User: What surface does this minibinder cover on its target, an SCP2 domain-containing protein from Halobacteria?

Target: MFGSETWLADTVASANSDDDFSKAAEHFDGSIALEIGEQTVWLKIYRGEIIDTEPYVPQFGATFRLTGNEAAWQQLAAGDMSFSQALYETAIRSSGNKLEANRLRDAIELFVRHLQENTTDSTAEMEVAE

Starting binder: GPPPTPEQRFYREYPEYYIYDRLLDIEAALEAGDDEFARAIAARLARKLGVPPAEILDMYREEFQ

The predicted pose of the binder on its target:
């Protein structure tokens, strides 16, 4: 389930340990709001590292915001749709600094992959324990 | 104990800067009448800093009373 504190912390740890994510985000200094259905994931990033997260958008806001339903984000995470395709088809909408959003397309795709993998792993672990 | 999370490390380096930003979020929630959300923000901040939630409430009162 999206939005749990443990799930978010595990996803951040996975992304920060991923050299591809760090490289894709290395020149970004700002924050991103990812709105996944009714859930919010806010990320503060400094030179390739996620240094803070919240399950809401802080008062100071975000450099840019990406909004889409859960199915759209799952397609992006699975590689069934690229970030550019998601924007073109309006499956994910962007607001704020669109140049920074485009610069970060690889980092966003990698982050949502980590998000999906941590959600799936939690579900699988629960099913095995039963 | 376990190694600090990226958030714990960042808050140790820049605590006053980021604590104030979170206290503003608490204030905004209280101004909106959303006491439950304000408490959730405070509890999450307390976990990030490794302090009891009452300490966050004291910090909030010092800033905004």
């Amino acid at each position: 389930m999206f939005g749990s504190e443990t799930w978010l912390a595990d996803t951040v740890a996975s992304a920060n340990s991923d050299d591809d994510f760090s490289k894709a985000a290395e020149h970004f200094d700002g924050s991103i709001a990812l709105e996944i259905g009714e859930q919010t994931v806010w990320l503060k990033i400094y030179r390739g590292e996620i240094i803070d997260t919240e399950p809401y958008v802080p008062q100071f806001g975000a450099t840019f915001r990406l909004t889409g339903n859960e199915a759209a984000w799952q397609q992006l995470a699975a590689g069934d749709m690229s970030f550019s395709q998601a924007l073109y088809e309006t499956a994910i909408r962007s607001s704020g600094n669109k140049l920074e959003a485009n610069r970060l397309r690889d980092a966003i795709e990698l982050f949502v992959r980590h998000l999906q993998e941590n959600t799936t792993d939690s579900t699988a672990e629960m099913e095995v324990a039963e | 104990g376990p190694p600090p999370t990226p958030e714990q490390r960042f808050y140790r380096e820049y605590p006053e800067y980021y604590i104030y930003d979170r206290l503003l979020d608490i204030e905004a929630a209280l101004e909106a009448g959303d006491d439950e959300f304000a408490r959730a923000i405070a509890a999450r901040l307390a976990r990030k800093l490794g302090v009891p939630p009452a300490e966050i409430l004291d910090m909030y009162r010092e800033e905004f009373q």

Reply: It covers an acidic strand carrying the target's Glu49, Ile51, Asp52 and Glu54, the following loop through Tyr56 and Phe60, and nearby Glu5. Every structure and outcome here is predicted, not measured. Each mutant builds on the best design so far, the reference, and is compared with it.

User: Is Y18F predicted to bring stronger binding than the start?

Reply: Yes, stronger, and it becomes the reference. In binder helix 2, Tyr18 only grazes target Asp52, whereas phenylalanine rests against target Lys44, Ile51 and Asp52. Losing the hydroxyl probably lets the ring settle closer.

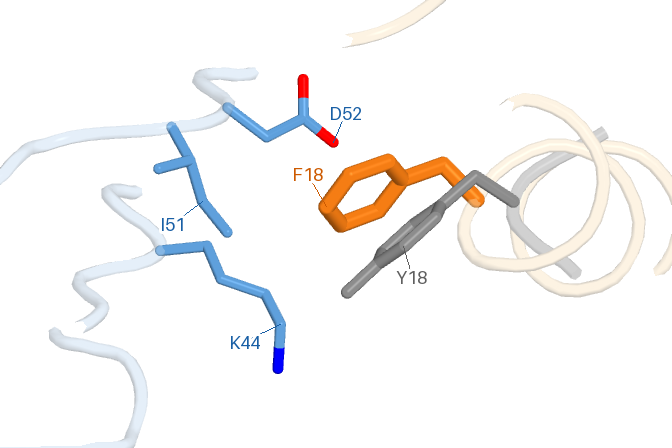
Y18F, old side chain gray and new orange, with target Lys44, Ile51 and Asp52 in blue. Only one of the repeated predictions is pictured each time, with dashes for its possible hydrogen bonds; some don't hold up in repeat predictions, and the text doesn't count them.

User: Do F10W and Y11K give better affinity?

Reply: No, predicted affinity is about equal, so neither is kept. In helix 1, position 10 trades contact with target Ile51 for a brush with Lys44. Position 11 shifts its hydrogen bond from target Asp52 to the Ile51 backbone, perhaps compensating.

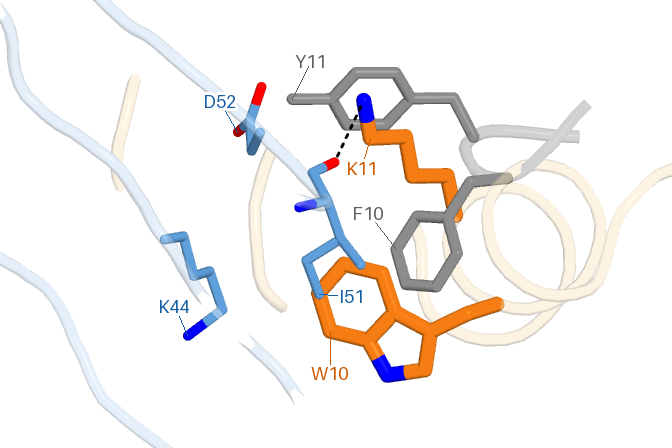
F10W and Y11K with target Lys44, Ile51 and Asp52.

User: Do F10I and R44M strengthen the binder's hold?

Reply: No, modelled binding gets far weaker, with no reliable placement. In the reference, binder Phe10 touches target Ile51, while Arg44 in helix 3 forms salt bridges with target Glu5 and Glu54. Methionine cannot supply that charge, though either replacement could be responsible.

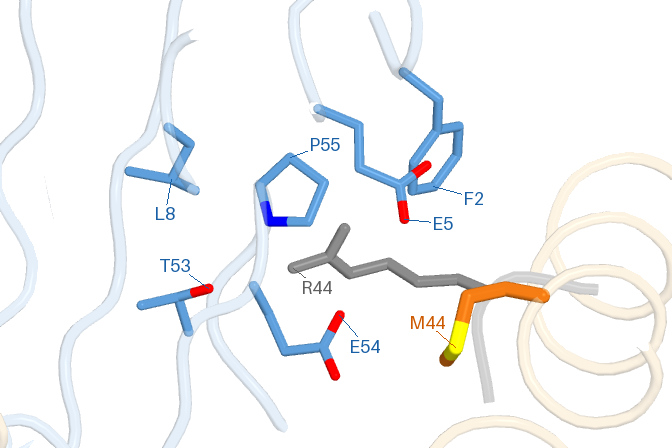
R44M overlaid on the reference pose, with target Glu5, Thr53 and Glu54.

User: Do D21R and F37L favour binding or disfavour it?

Reply: They disfavour it in the prediction. Binder position 21 still touches target Phe60, but leucine in helix 3 loses Phe37's contact with target Tyr56, a plausible cause.

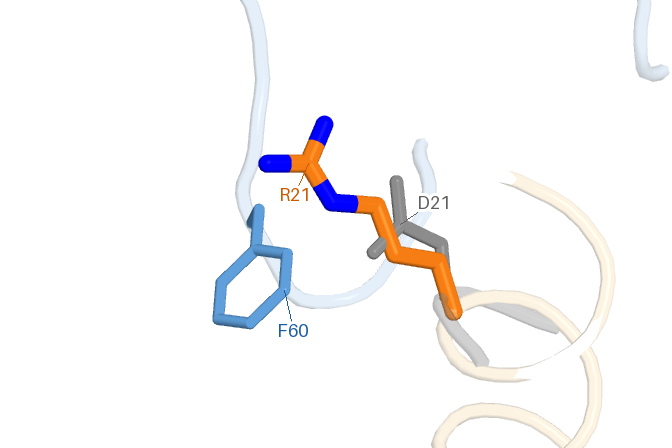
D21R beside target Phe60.

User: If F18H and I41L were the only differences, would binding remain the same?

Reply: No, it is expected to fall sharply, leaving the pose uncertain. Histidine puts a polar ring where binder Phe18 meets target Ile51, and leucine reshapes Ile41's contact with target Tyr56. Their effects cannot be separated.

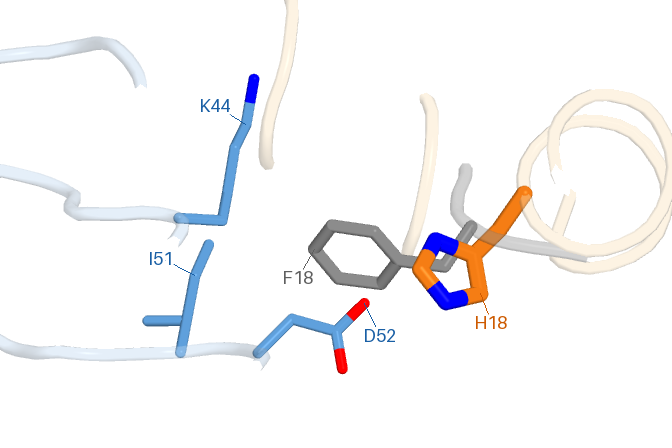
F18H with target Lys44, Ile51 and Asp52.

User: Is the mutant with A28H and K48R a predicted improvement?

Reply: No, a large step backward, without a dependable complex. Binder Ala28 lies against target Gln59, and binder Lys48 bridges target Asp52 and Glu54. Arginine keeps the charge, so bulk or geometry at either site may be the trouble.

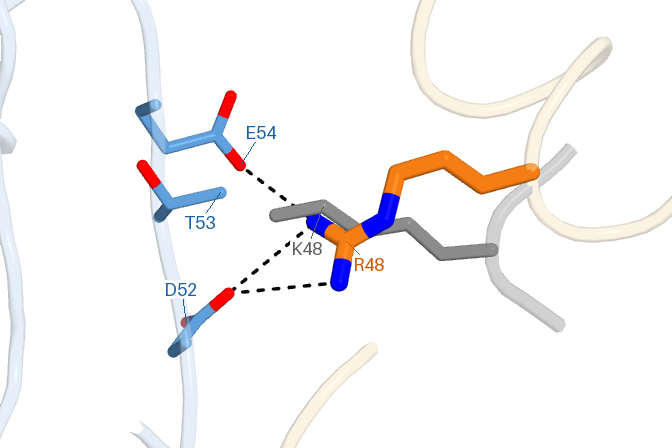
K48R with target Asp52, Thr53 and Glu54.

User: Do D21L and F37I bring about stronger binding?

Reply: No, computed binding weakens greatly, and no clear pose emerges. The pair removes a binder charge beside target Phe60 and an aromatic ring beside target Tyr56, possibly disturbing both holds on that loop.

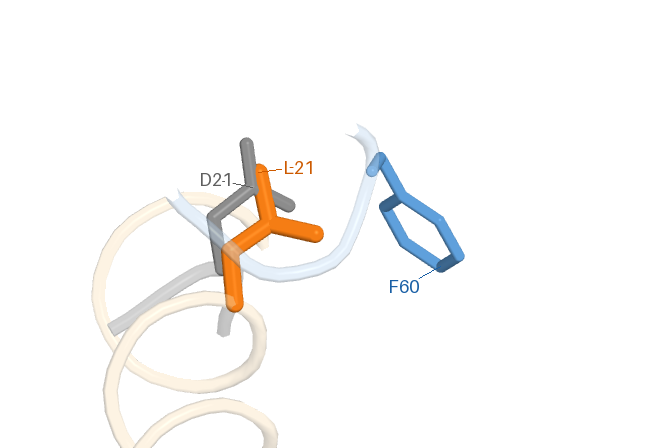
D21L beside target Phe60.

User: Does F37I alone give better affinity?

Reply: No, poorer predicted affinity. Like leucine, isoleucine fails to maintain Phe37's contact with target Tyr56, suggesting the ring's reach matters. The drop is milder than with both replacements, so D21L apparently adds harm.

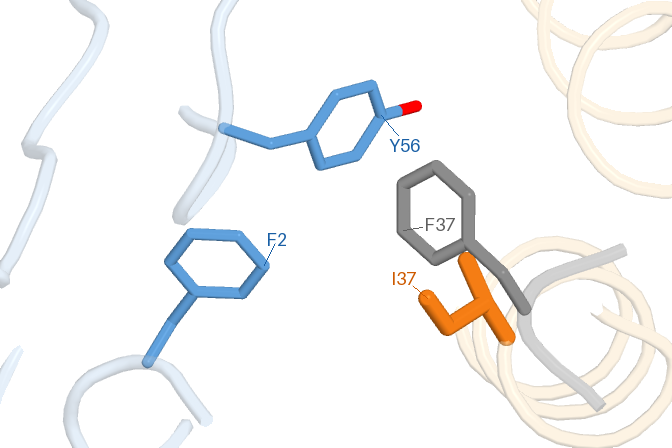
F37I with target Phe2 and Tyr56.

User: Does E63R strengthen the hold?

Reply: No, modelled binding stays roughly where it was. Neither side chain at this helix 4 position consistently reaches the target, which probably explains why reversing the charge matters little.

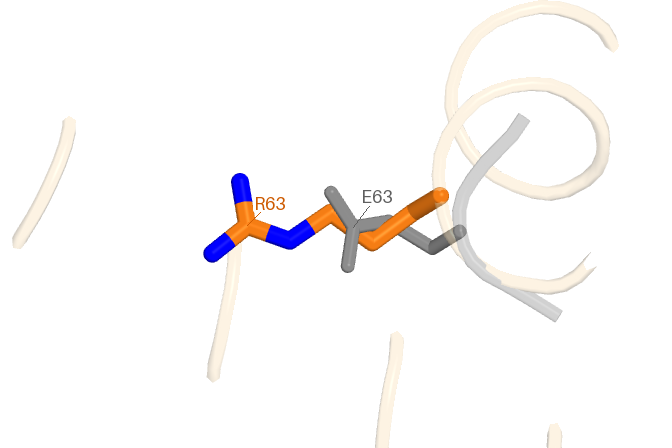
E63R, with no target residue close enough to draw.

User: Do I41A and R47P favour binding or disfavour it?

Reply: They strongly disfavour it in the model, which cannot place the binder reliably. Alanine shortens the side chain touching target Tyr56. Proline removes Arg47's salt bridge to target Glu5 and may distort helix 3.

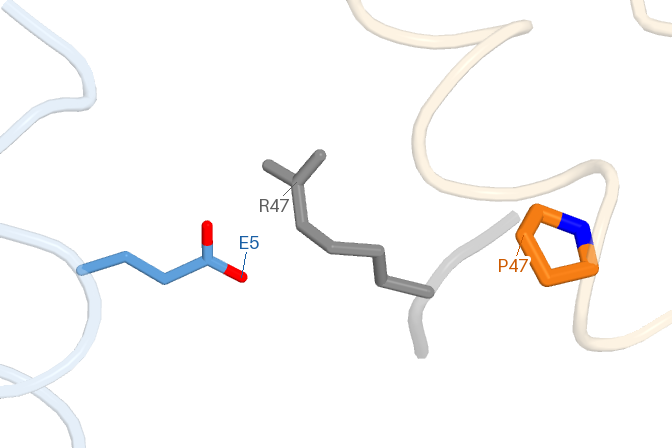
R47P overlaid on the reference pose, with target Glu5.

User: With P6A and R22H as the only differences, would binding remain the same?

Reply: No, it is predicted to increase, and both join Y18F in the reference. Unlike proline, binder Ala6 nestles against target Glu49 and Ile51. In helix 2, His22 exchanges arginine's salt bridges to target Asp52 and Glu54 for hydrogen bonds. Binder Phe10 and Tyr14 also gain target Tyr46, while some helix 2 contacts lapse. The binder seems to reseat itself, and neither replacement can be credited alone.

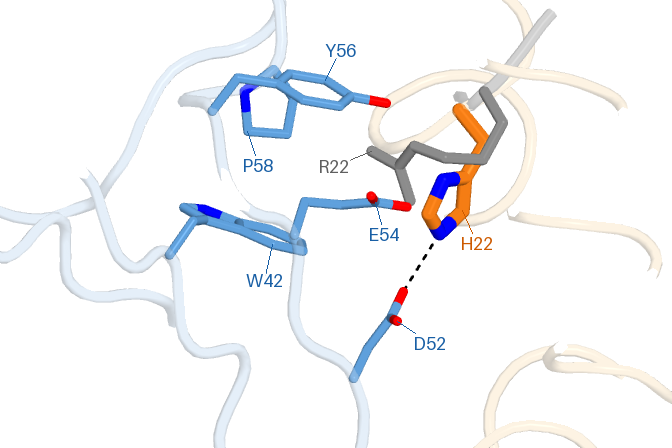
R22H with target Asp52, Glu54 and Pro58.

User: Are F10V and R44Q predicted to improve on this reference?

Reply: No, they are a major setback, with no trustworthy pose. Valine offers less surface where binder Phe10 meets target Lys44, Tyr46 and Ile51. Neutral glutamine cannot reproduce Arg44's salt bridges to target Glu5 and Glu54. Both losses may count.

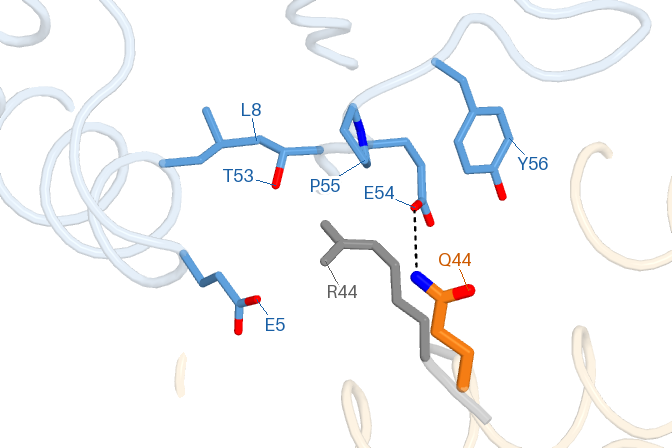
R44Q with target Glu5, Thr53 and Glu54.

User: Do E7Q and D21R bring about stronger binding?

Reply: Yes, far stronger predicted binding, making this the reference. Both old binder acids sit near target Asp52, where repulsion is likely. Gln7 instead hydrogen-bonds to target Asp52 and the Ile51 backbone. Arg21 forms salt bridges with target Asp52 and Glu54, hydrogen-bonds to Tyr56 and lies against Trp42, Pro58 and Phe60.

The earlier D21R mutant lacks those bridges. Having His22 next door instead of Arg22 may open the site, but the accompanying replacements differ too.

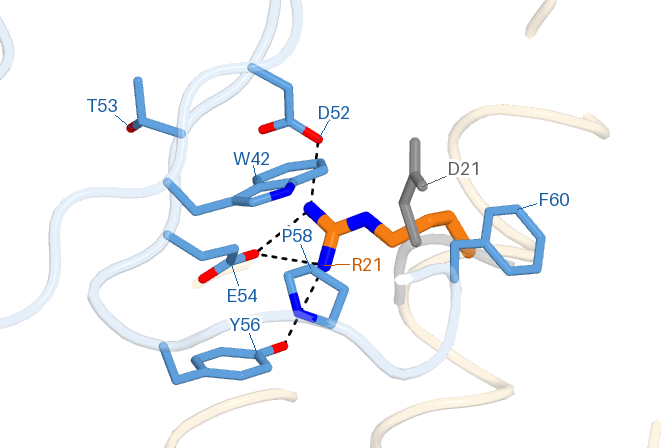
D21R with target Trp42, Asp52, Glu54, Tyr56 and Phe60.

User: Do A6I and L24P give better affinity?

Reply: No, much poorer computed affinity. Binder Ile6 adds contact with target Asn16, but Pro24 loses target Phe60 and may bend helix 2. Binder Gln7's hydrogen bonds and Arg9's salt bridge to target Glu49 also disappear.

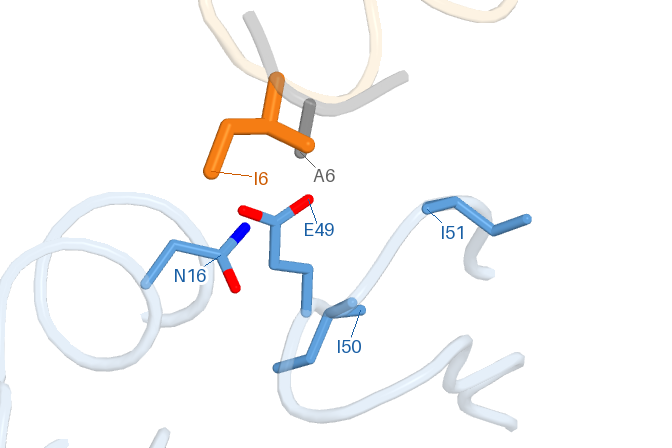
A6I with target Asn16 and Glu49.

User: Do A6G and F37W strengthen the hold?

Reply: No, predicted binding gets much weaker. Binder Gly6 swaps alanine's contact with target Glu49 for a backbone hydrogen bond, and Trp37 still meets target Tyr56, although binder Arg21 loses its bond to that tyrosine. These contacts do not readily explain so large a drop.

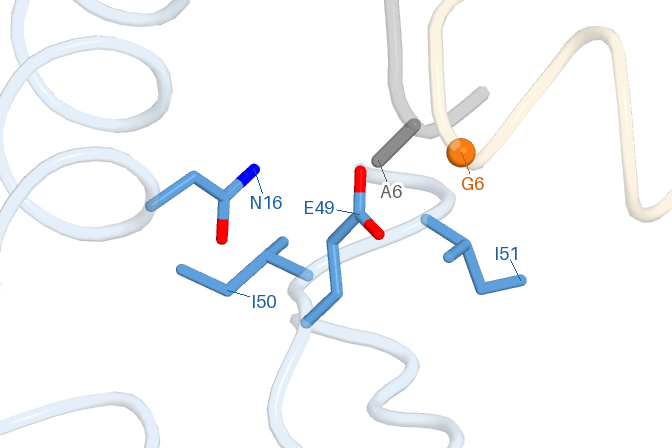
A6G with target Asn16, Glu49 and Ile51.

User: Does D25I favour binding or disfavour it?

Reply: It heavily disfavours modelled binding, leaving no convincing pose. In helix 2, Asp25 hydrogen-bonds to target Tyr56 and the Gln59 backbone. Isoleucine's side chain can do neither, suggesting these bonds anchor the binder.

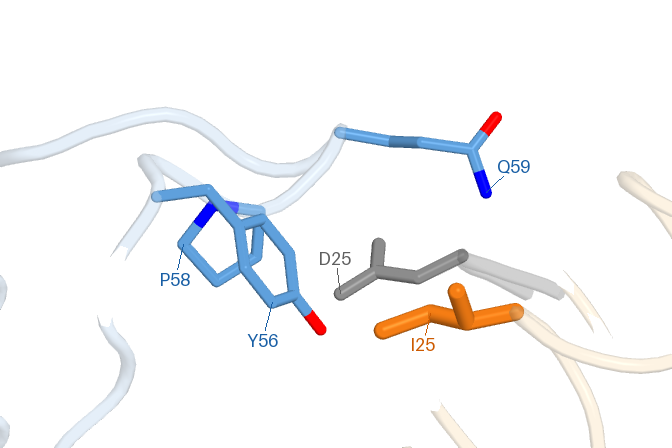
D25I with target Tyr56, Pro58 and Gln59.

User: With only Y14W and D25E changed, would binding remain the same?

Reply: No, it is expected to decrease steeply, with the placement unresolved. Tryptophan lacks the hydroxyl of Tyr14, a binder loop residue that hydrogen-bonds to target Tyr46. Glutamate keeps Asp25's charge but may be too long for its bonds to the target loop. Either could be responsible.

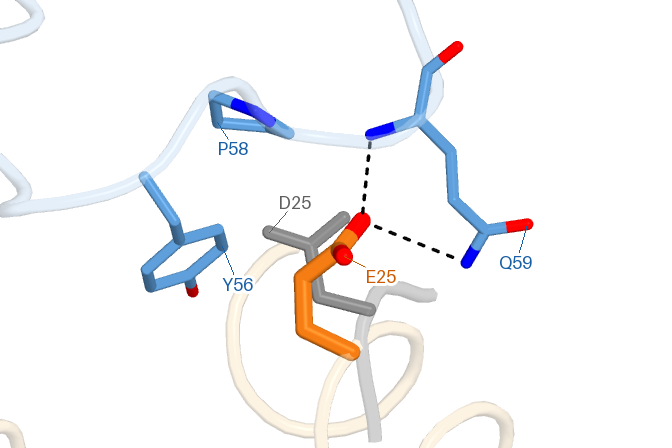
D25E with target Tyr56, Pro58 and Gln59.

User: Is the mutant with F10W and R44Y a predicted improvement?

Reply: No, a large step backward, with no secure pose. Tryptophan enlarges the ring against target Tyr46 and Ile51, while tyrosine removes the charge facing target Glu5 and Glu54. F10W is tolerated alongside Y11K in an earlier mutant, so suspicion leans toward R44Y.

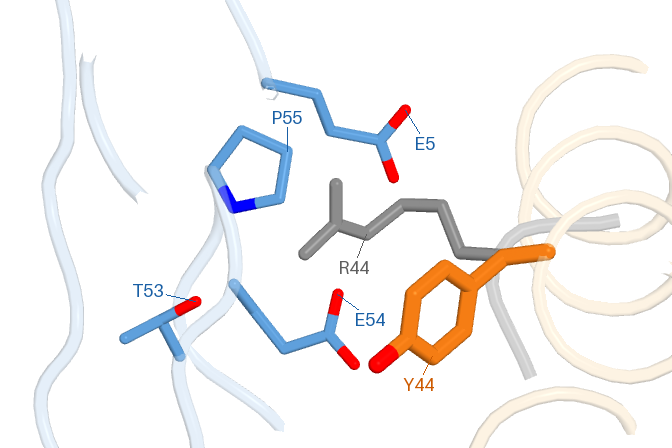
R44Y overlaid on the reference pose, with target Glu5, Thr53 and Glu54.

User: Which design is best overall?

Reply: The one carrying P6A, E7Q, Y18F, D21R and R22H: GPPPTAQQRFYREYPEYFIYRHLLDIEAALEAGDDEFARAIAARLARKLGVPPAEILDMYREEFQ

It is predicted to bind far better than the start, with a confidently modelled interface.

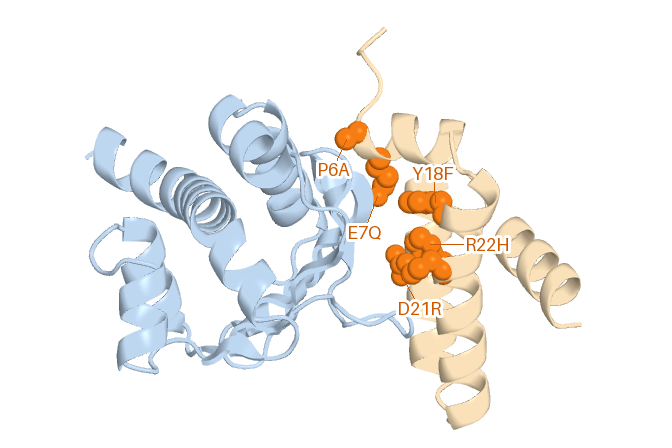
The final complex, target pale blue and binder pale orange, with changed side chains as orange spheres.

User: What does this target want from a binder?

Reply: The predictions favour positive or hydrogen-bonding side chains facing target Asp52 and Glu54, supplied by binder Gln7, Arg21, His22, Arg44 and Lys48. They favour phenylalanine at binder positions 10 and 18 along the strand, with a small alanine at 6. At the target's Tyr56 loop, they favour binder Asp25 for hydrogen bonds, alongside hydrophobic Leu24, Phe37 and Ile41.

They argue against isoleucine at binder position 25 or 37. Less certainly, because the evidence comes from paired replacements, they discourage acids at 7 and 21, neutral residues at 44, and prolines within the contacting helices.